A tryptophan on one strand of the target, in company with a pair of phenylalanines, gives this binding site its aromatic character. Around them lie aliphatic side chains and a scattering of charges. The target is the autoproteolytic subunit of DNA polymerase V, an error-prone translesion polymerase from Pseudomonadota, and the design is a 69-residue minibinder.

Target sequence: MRWPVQAGFPSPAEDDQEPAIDLNALLVPHPEATFLLRVRGHSMTGAGIDDGDVLLVDKALTPSHGRIVIAVVDGEFTVKRLHLSGDGVRLEAANPDYAPIRFQDGQELQVWGVVTRVIKTL

Starting design: QDSYELELFARANFKKYPEVSELLAAYKKEYPDSKVTKQEMAKAIMEVLETLFSSFSGDKGGLWDLKDR

Computed backbone of the complex, before any changes:
Amino acid sequence: MRWPVQAGFPSPAEDDQEPAIDLNALLVPHPEATFLLRVRGHSMTGAGIDDGDVLLVDKALTPSHGRIVIAVVDGEFTVKRLHLSGDGVRLEAANPDYAPIRFQDGQELQVWGVVTRVIKTL
Amino acid sequence: QDSYELELFARANFKKYPEVSELLAAYKKEYPDSKVTKQEMAKAIMEVLETLFSSFSGDKGGLWDLKDR
Repeated sequence: MRWPVQAGFPSPAEDDQEPAIDLNALLVPHPEATFLLRVRGHSMTGAGIDDGDVLLVDKALTPSHGRIVIAVVDGEFTVKRLHLSGDGVRLEAANPDYAPIRFQDGQELQVWGVVTRVIKTL
Repeated sequence: QDSYELELFARANFKKYPEVSELLAAYKKEYPDSKVTKQEMAKAIMEVLETLFSSFSGDKGGLWDLKDR
């Protein structure tokens, strides 16, 4: 990409060229394992995730207790908070109108990624 | 081969059919003998979304809507 030079303006130089913030480097540490999706629903409103928000999801992160995750339950995606304890695993909504999802032996939970950012359009 | 075709189908249709079950039903209408599972379709959607994000093409076709259950 050529750097544009207008009449009367100096050409770029090291001292005149501030480093641009690379939003991808700042927000996306694993670009090859990252994706975006848009939320349709209300199960996570207590965590600041509202209908229409965009989630940045990182598949390279190891999910841990308390993280908000994208999971597949019975072949469908959901967004929930992961609860890990000695007594087992459950997925919790951040909305009292939604019951936790509990798992028995033989039921599959697959965590497909950790939600690291919520992108809101004001 | 079959995985590649699944991803191409998902890429073309994921905005039209926002639930995995709907996208799978559309796929099986086109390929009635397919043994693709919901989990395989979900994985295909995920891989499409990763490719769209990593390429940063202006022609990506937008975001997938996750129905929050």

All structures and binding effects here are inferred by computation, and none has been observed in the lab.

At the start, the binder's third helix lies across the target's Phe35, Phe77 and Trp112, while a short binder strand pairs with the target's backbone at Arg38 and Arg40. Each round alters the current lead, the best design so far.

What do Q39K and K43Y do together in the third helix? The variant scores level with the starting design, which stays the lead. Binder residue 39 trades a hydrogen bond to the target's Gln110 for a salt bridge to Glu108. Residue 43 leaves the target's Trp112 and only grazes Gln110, so gains and losses may cancel.

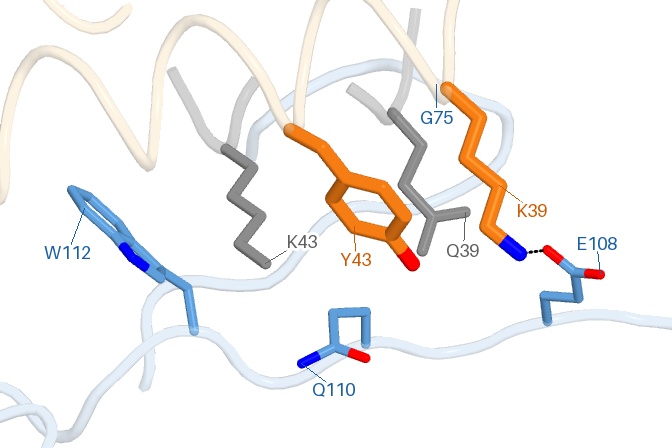
Q39K and K43Y near the target's Glu108, Gln110 and Trp112, with old side chains in gray, new ones in orange and target residues in blue. Only one of the repeated predictions is pictured each time, with dashes for its possible hydrogen bonds; only those that persist from model to model count as bonds in the text.

How about F56D in a loop, with L66F on the strand? Computed binding goes up sharply, and both changes enter the current lead. The binder's Phe66 keeps the leucine's backbone hydrogen bonds and its packing against the target's Leu37, Ile70, Phe77 and Thr78, while also reaching Arg38, Val39, Leu55 and Val79. Binder residue 56 has no lasting target contact in either form. A better-filled hydrophobic pocket is the likely explanation, though neither change is tested alone.

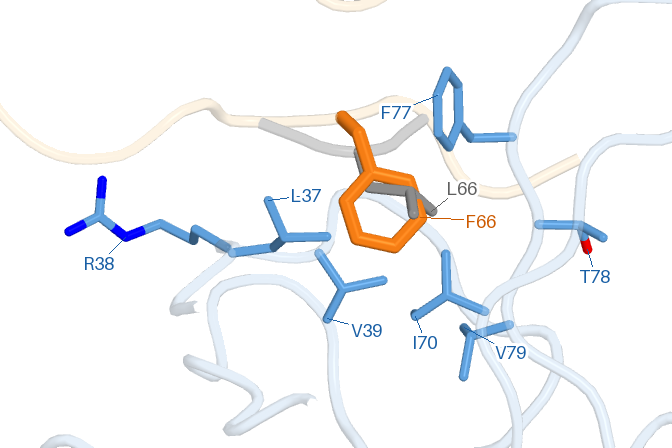
L66F among the target's Leu37, Val39, Ile70, Phe77 and Val79.

What happens with L49V in the third helix? It scores below the current lead. The binder's leucine touches the target's Phe35, Leu37 and Trp112, but valine keeps only Trp112. The shorter side chain apparently cannot span this patch.

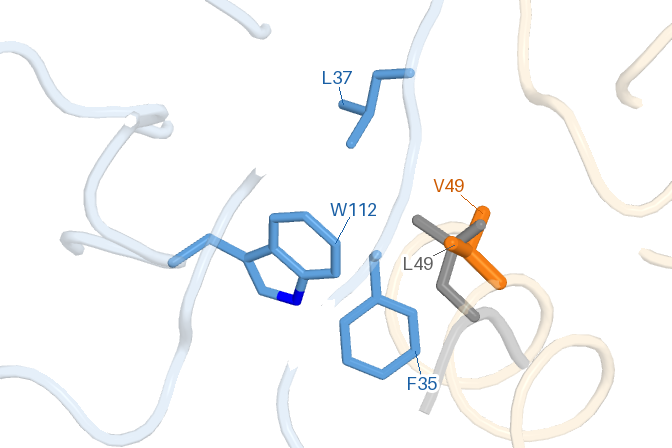
L49V beside the target's Phe35, Leu37 and Trp112.

How do V20I in the second helix and F53L in the third fare? Computed binding goes down steeply. The binder's Ile20 still touches the target's Phe77 but loses Gly75 and Glu76, and the neighboring Ser21 also loses its hydrogen bonds to Glu76. The binder's Leu53 keeps the target's Phe35 while exchanging Thr34 for Ala33 and Lys59. The loosened hold on Glu76 is a plausible cause, but either change could be responsible.

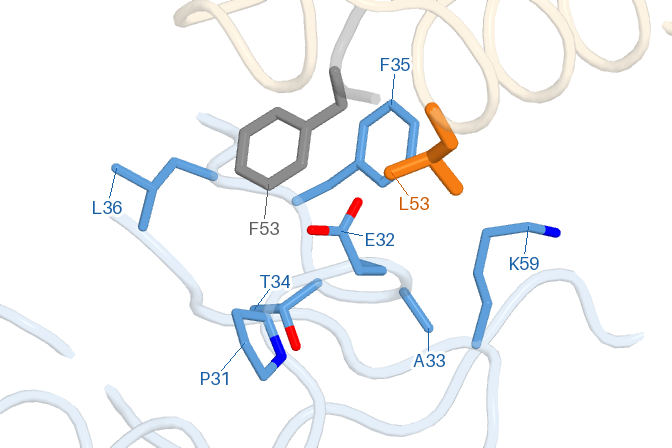
F53L near the target's Ala33, Thr34, Phe35 and Lys59.

What does F66D do on the strand? The variant scores far below the current lead and has no reliable predicted pose. There are no new contacts to interpret, but burying a carboxylate among the target's Leu37, Ile70 and Val79 would be expected to cost a great deal.

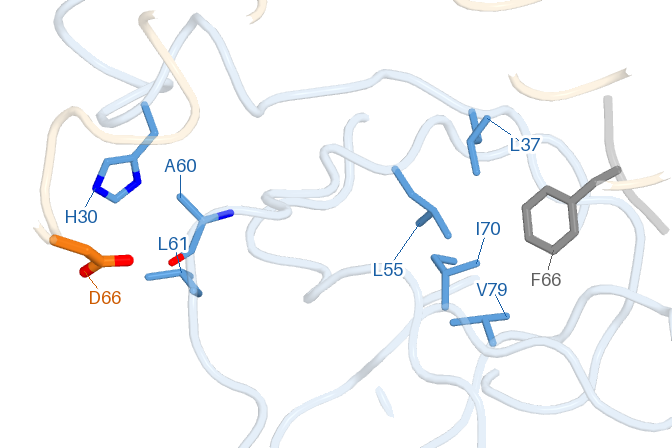
F66D laid onto the earlier design's pose, with the target's Leu37, Leu55, Ile70 and Val79.

And I45V, in the third helix? Computed binding holds about steady, so the current lead keeps its isoleucine. Both side chains rest against the target's Phe77, suggesting that the extra carbon matters little here.

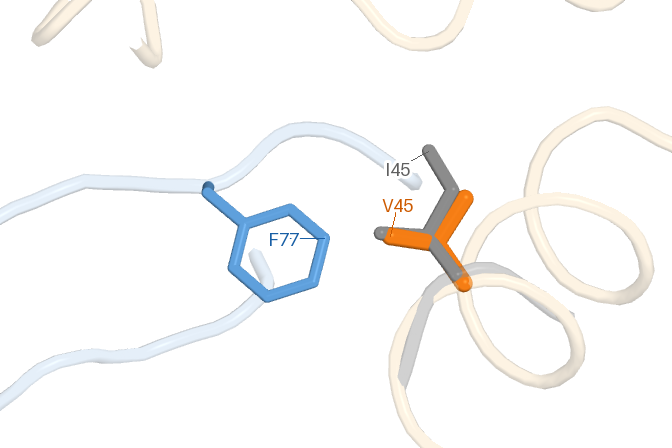
I45V next to the target's Phe77.

What follows from K38E in the same helix? Computed binding goes down a long way. The binder's Lys38 lies against the target's Gly75 and Glu76 and forms a salt bridge with the latter. Glutamate loses those contacts and puts one negative charge near another, probably turning attraction into repulsion.

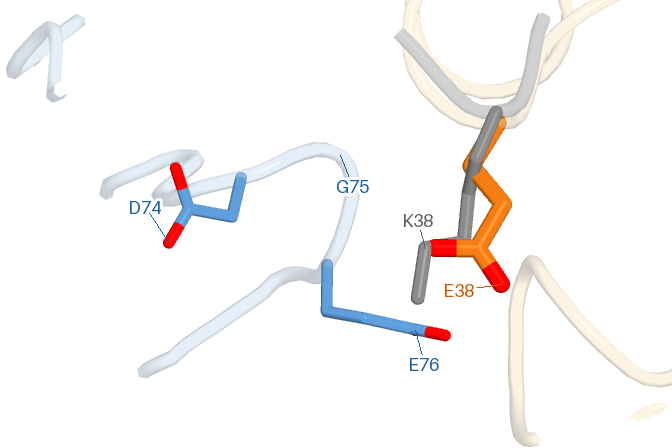
K38E facing the target's Asp74, Gly75 and Glu76.

How does K38R compare? It scores below the current lead, though by less than the glutamate. Arginine still packs against the target's Gly75 and Glu76 and adds a hydrogen bond to the backbone of Asp74, but the salt bridge is gone. Positive charge alone seems insufficient, and lysine may simply place it better.

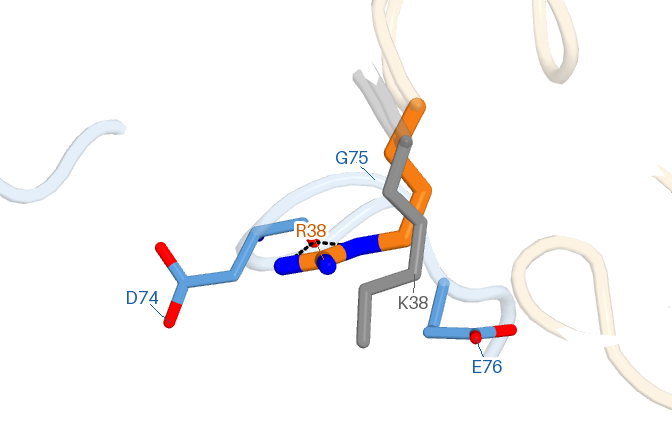
K38R with the target's Asp74, Gly75 and Glu76.

What if L49V is paired with L63Y, in the loop before the strand? Computed binding goes down. The binder's Val49 again loses the target's Phe35 and Leu37, while Tyr63 touches the same target residues as leucine did: Leu36, Arg38 and Val54. Since L49V is unfavorable alone, it could account for the drop, and the tyrosine offers no evident rescue.

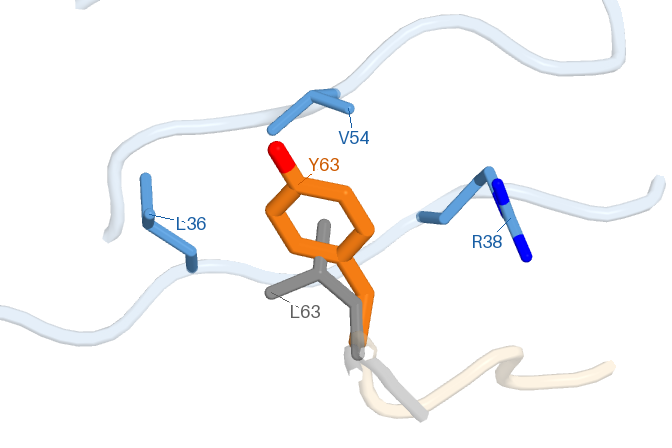
L63Y against the target's Leu36, Arg38 and Val54.

What about D68W, just past the strand? This scores well below the current lead by a wide margin, and the binder cannot be placed with confidence. Its Asp68 hydrogen-bonds to the target's Ser43 and Thr78 and to nearby backbone, and forms a salt bridge with Lys80. A bulky, uncharged indole is presumably a poor substitute in that polar network.

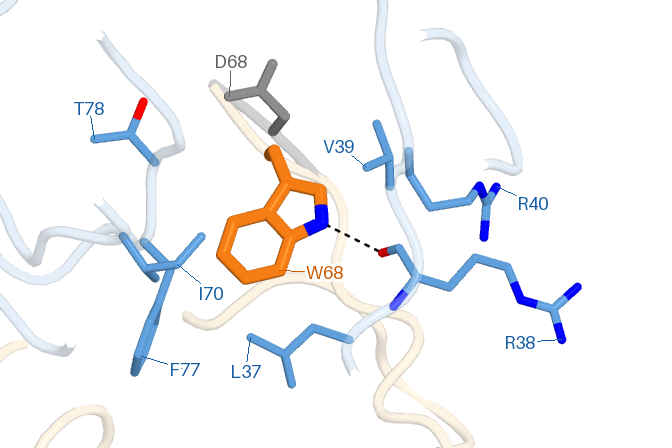
D68W shown with the target's Arg38, Val39, Arg40, Phe77 and Thr78.

Where does E50I, in the third helix, leave things? Computed binding goes up, and the change is carried forward. The binder gives up a salt bridge to the target's Lys59 and a hydrogen bond to Trp112, keeping its contact with Phe35. Meanwhile the binder's Ala42 settles against the target's Phe77 and Trp112. A nonpolar neighbor may suit Phe35 better, and an exposed salt bridge is often worth little because water competes for both charges.

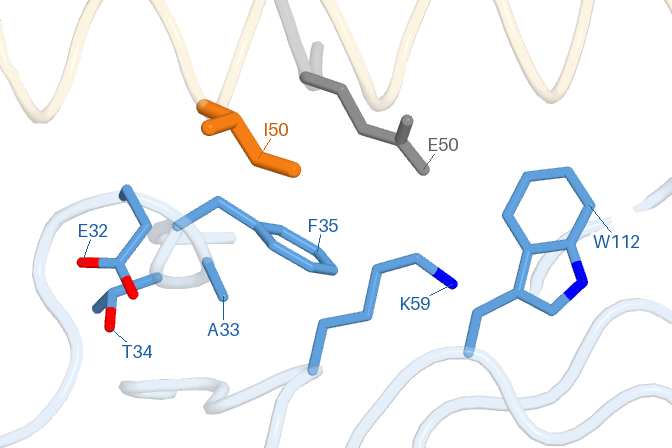
E50I near the target's Phe35, Lys59 and Trp112.

What comes of P18S, in the loop before the second helix? It scores above the current lead and takes its place. Proline makes no consistent contact with the target, whereas serine lies against the target's Arg40 and hydrogen-bonds to it. That new polar contact is the likely source of the gain.

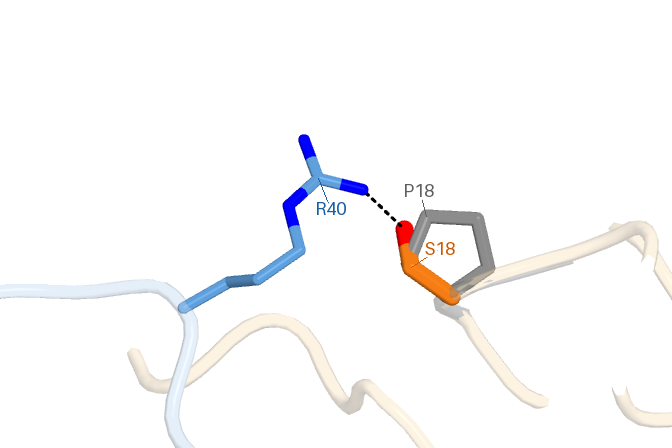
P18S beside the target's Arg40.

How do K38Y and F66Q work out together? Computed binding goes down heavily, with no trustworthy pose. Tyrosine removes the charge that pairs with the target's Glu76, and glutamine offers a polar amide to the hydrophobic pocket. Both look costly given earlier rounds, but their shares cannot be separated.

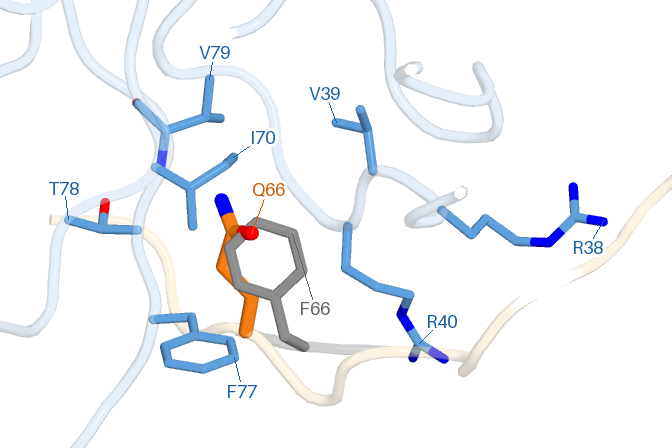
F66Q with the target's Arg38, Val39, Ile70, Phe77 and Val79.

What is the effect of M46L with I50S, both in the third helix? The pair scores below the current lead. The binder's Leu46 retains methionine's contacts with the target's Phe35, Lys59 and Trp112. Its Ser50 hydrogen-bonds to Lys59 but gives up the packing that isoleucine now makes on Ala33 and Phe35. This fits a preference for a nonpolar residue at binder position 50, although the leucine may contribute too.

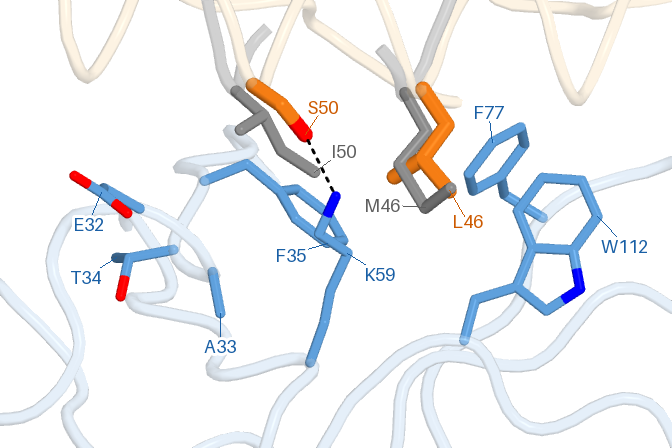
M46L and I50S near the target's Ala33, Phe35, Lys59 and Trp112.

What does the strand make of F66I? The variant scores far below the current lead. Isoleucine keeps the backbone hydrogen bonds and most of the same target neighbors, losing only the packing against Arg38. The contacts alone hardly explain so large a fall, but a smaller, branched side chain may fill the pocket less well than a flat ring.

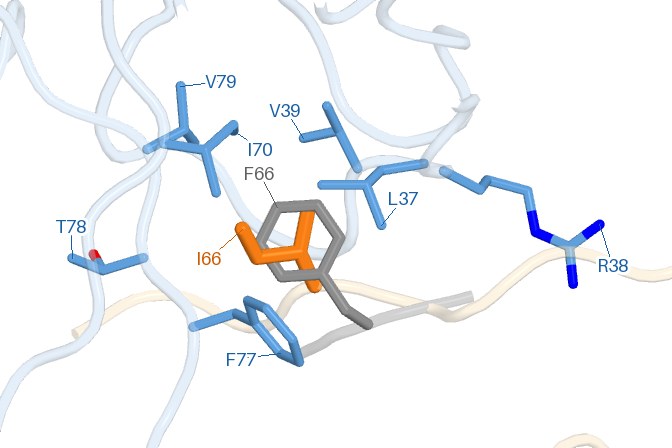
F66I among the target's Leu37, Arg38, Val39, Phe77 and Val79.

And M46G on its own? Computed binding goes down. The binder's methionine stretches across the target's Phe35, Lys59 and Trp112, while glycine merely brushes Trp112. This probably leaves a gap, and glycine also tends to destabilize helices.

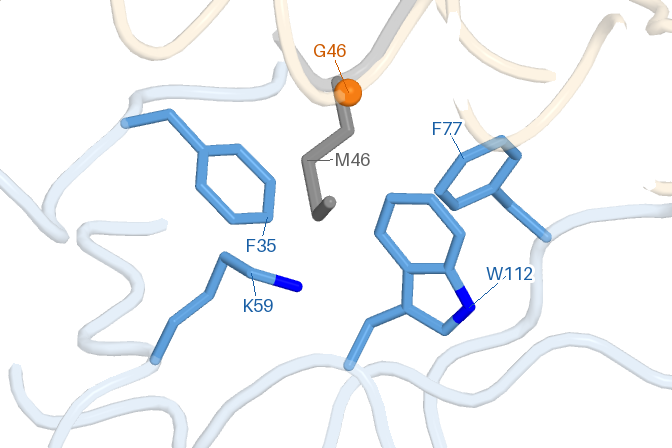
M46G with the target's Phe35, Lys59, Phe77 and Trp112.

What does L49E bring? It scores far below the current lead. The binder's leucine rests on the target's Phe35, but glutamate finds no stable partner. As with valine, the contact with that ring is lost, and a charge beside a hydrophobic patch may explain the larger penalty.

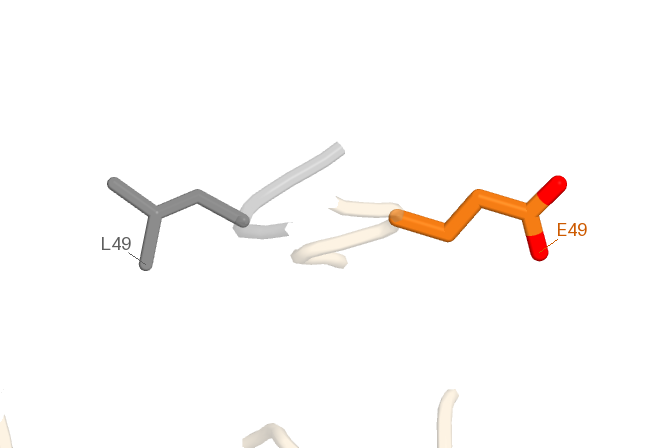
L49E, with the old binder laid onto the new pose and no target residue near enough to draw.

The best design overall carries P18S, E50I, F56D and L66F. It scores far above the starting design, and its interface is predicted with confidence.

Final design: QDSYELELFARANFKKYSEVSELLAAYKKEYPDSKVTKQEMAKAIMEVLITLFSSDSGDKGGLWDFKDR

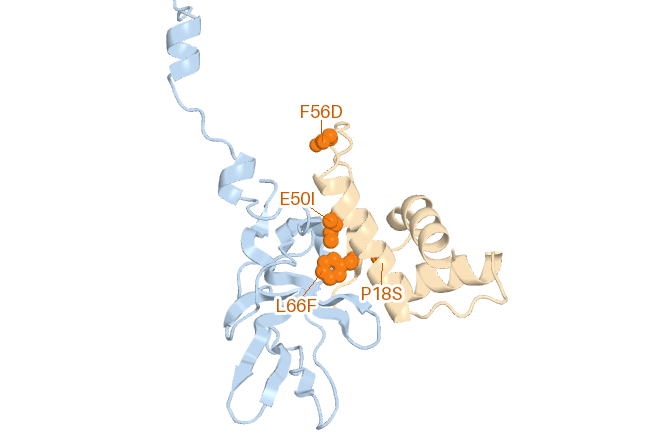
The whole final complex, with the target in pale blue, the binder in pale orange and side chains that differ from the start as orange spheres.

The predictions favor a binder strand that pairs with the target's Arg38 and Arg40 and sets a phenylalanine, at binder position 66, into the pocket lined by Leu37, Val39, Phe77 and Val79. Along the third helix they favor substantial nonpolar side chains over the target's Phe35 and Trp112, as supplied by the binder's Met46, Leu49 and Ile50. The binder's Val20 and Phe53 also appear worth keeping, though they are only tested together.

Around that core, the favored polar contacts are specific: the binder's Lys38 with the target's Glu76, its Asp68 with Ser43, Thr78 and Lys80, and its Ser18 with Arg40. The predictions argue against a polar or smaller branched residue at binder position 66, shortening 46 or 49, a charge at 49, a bulky ring at 68, and any acid facing the target's Glu76.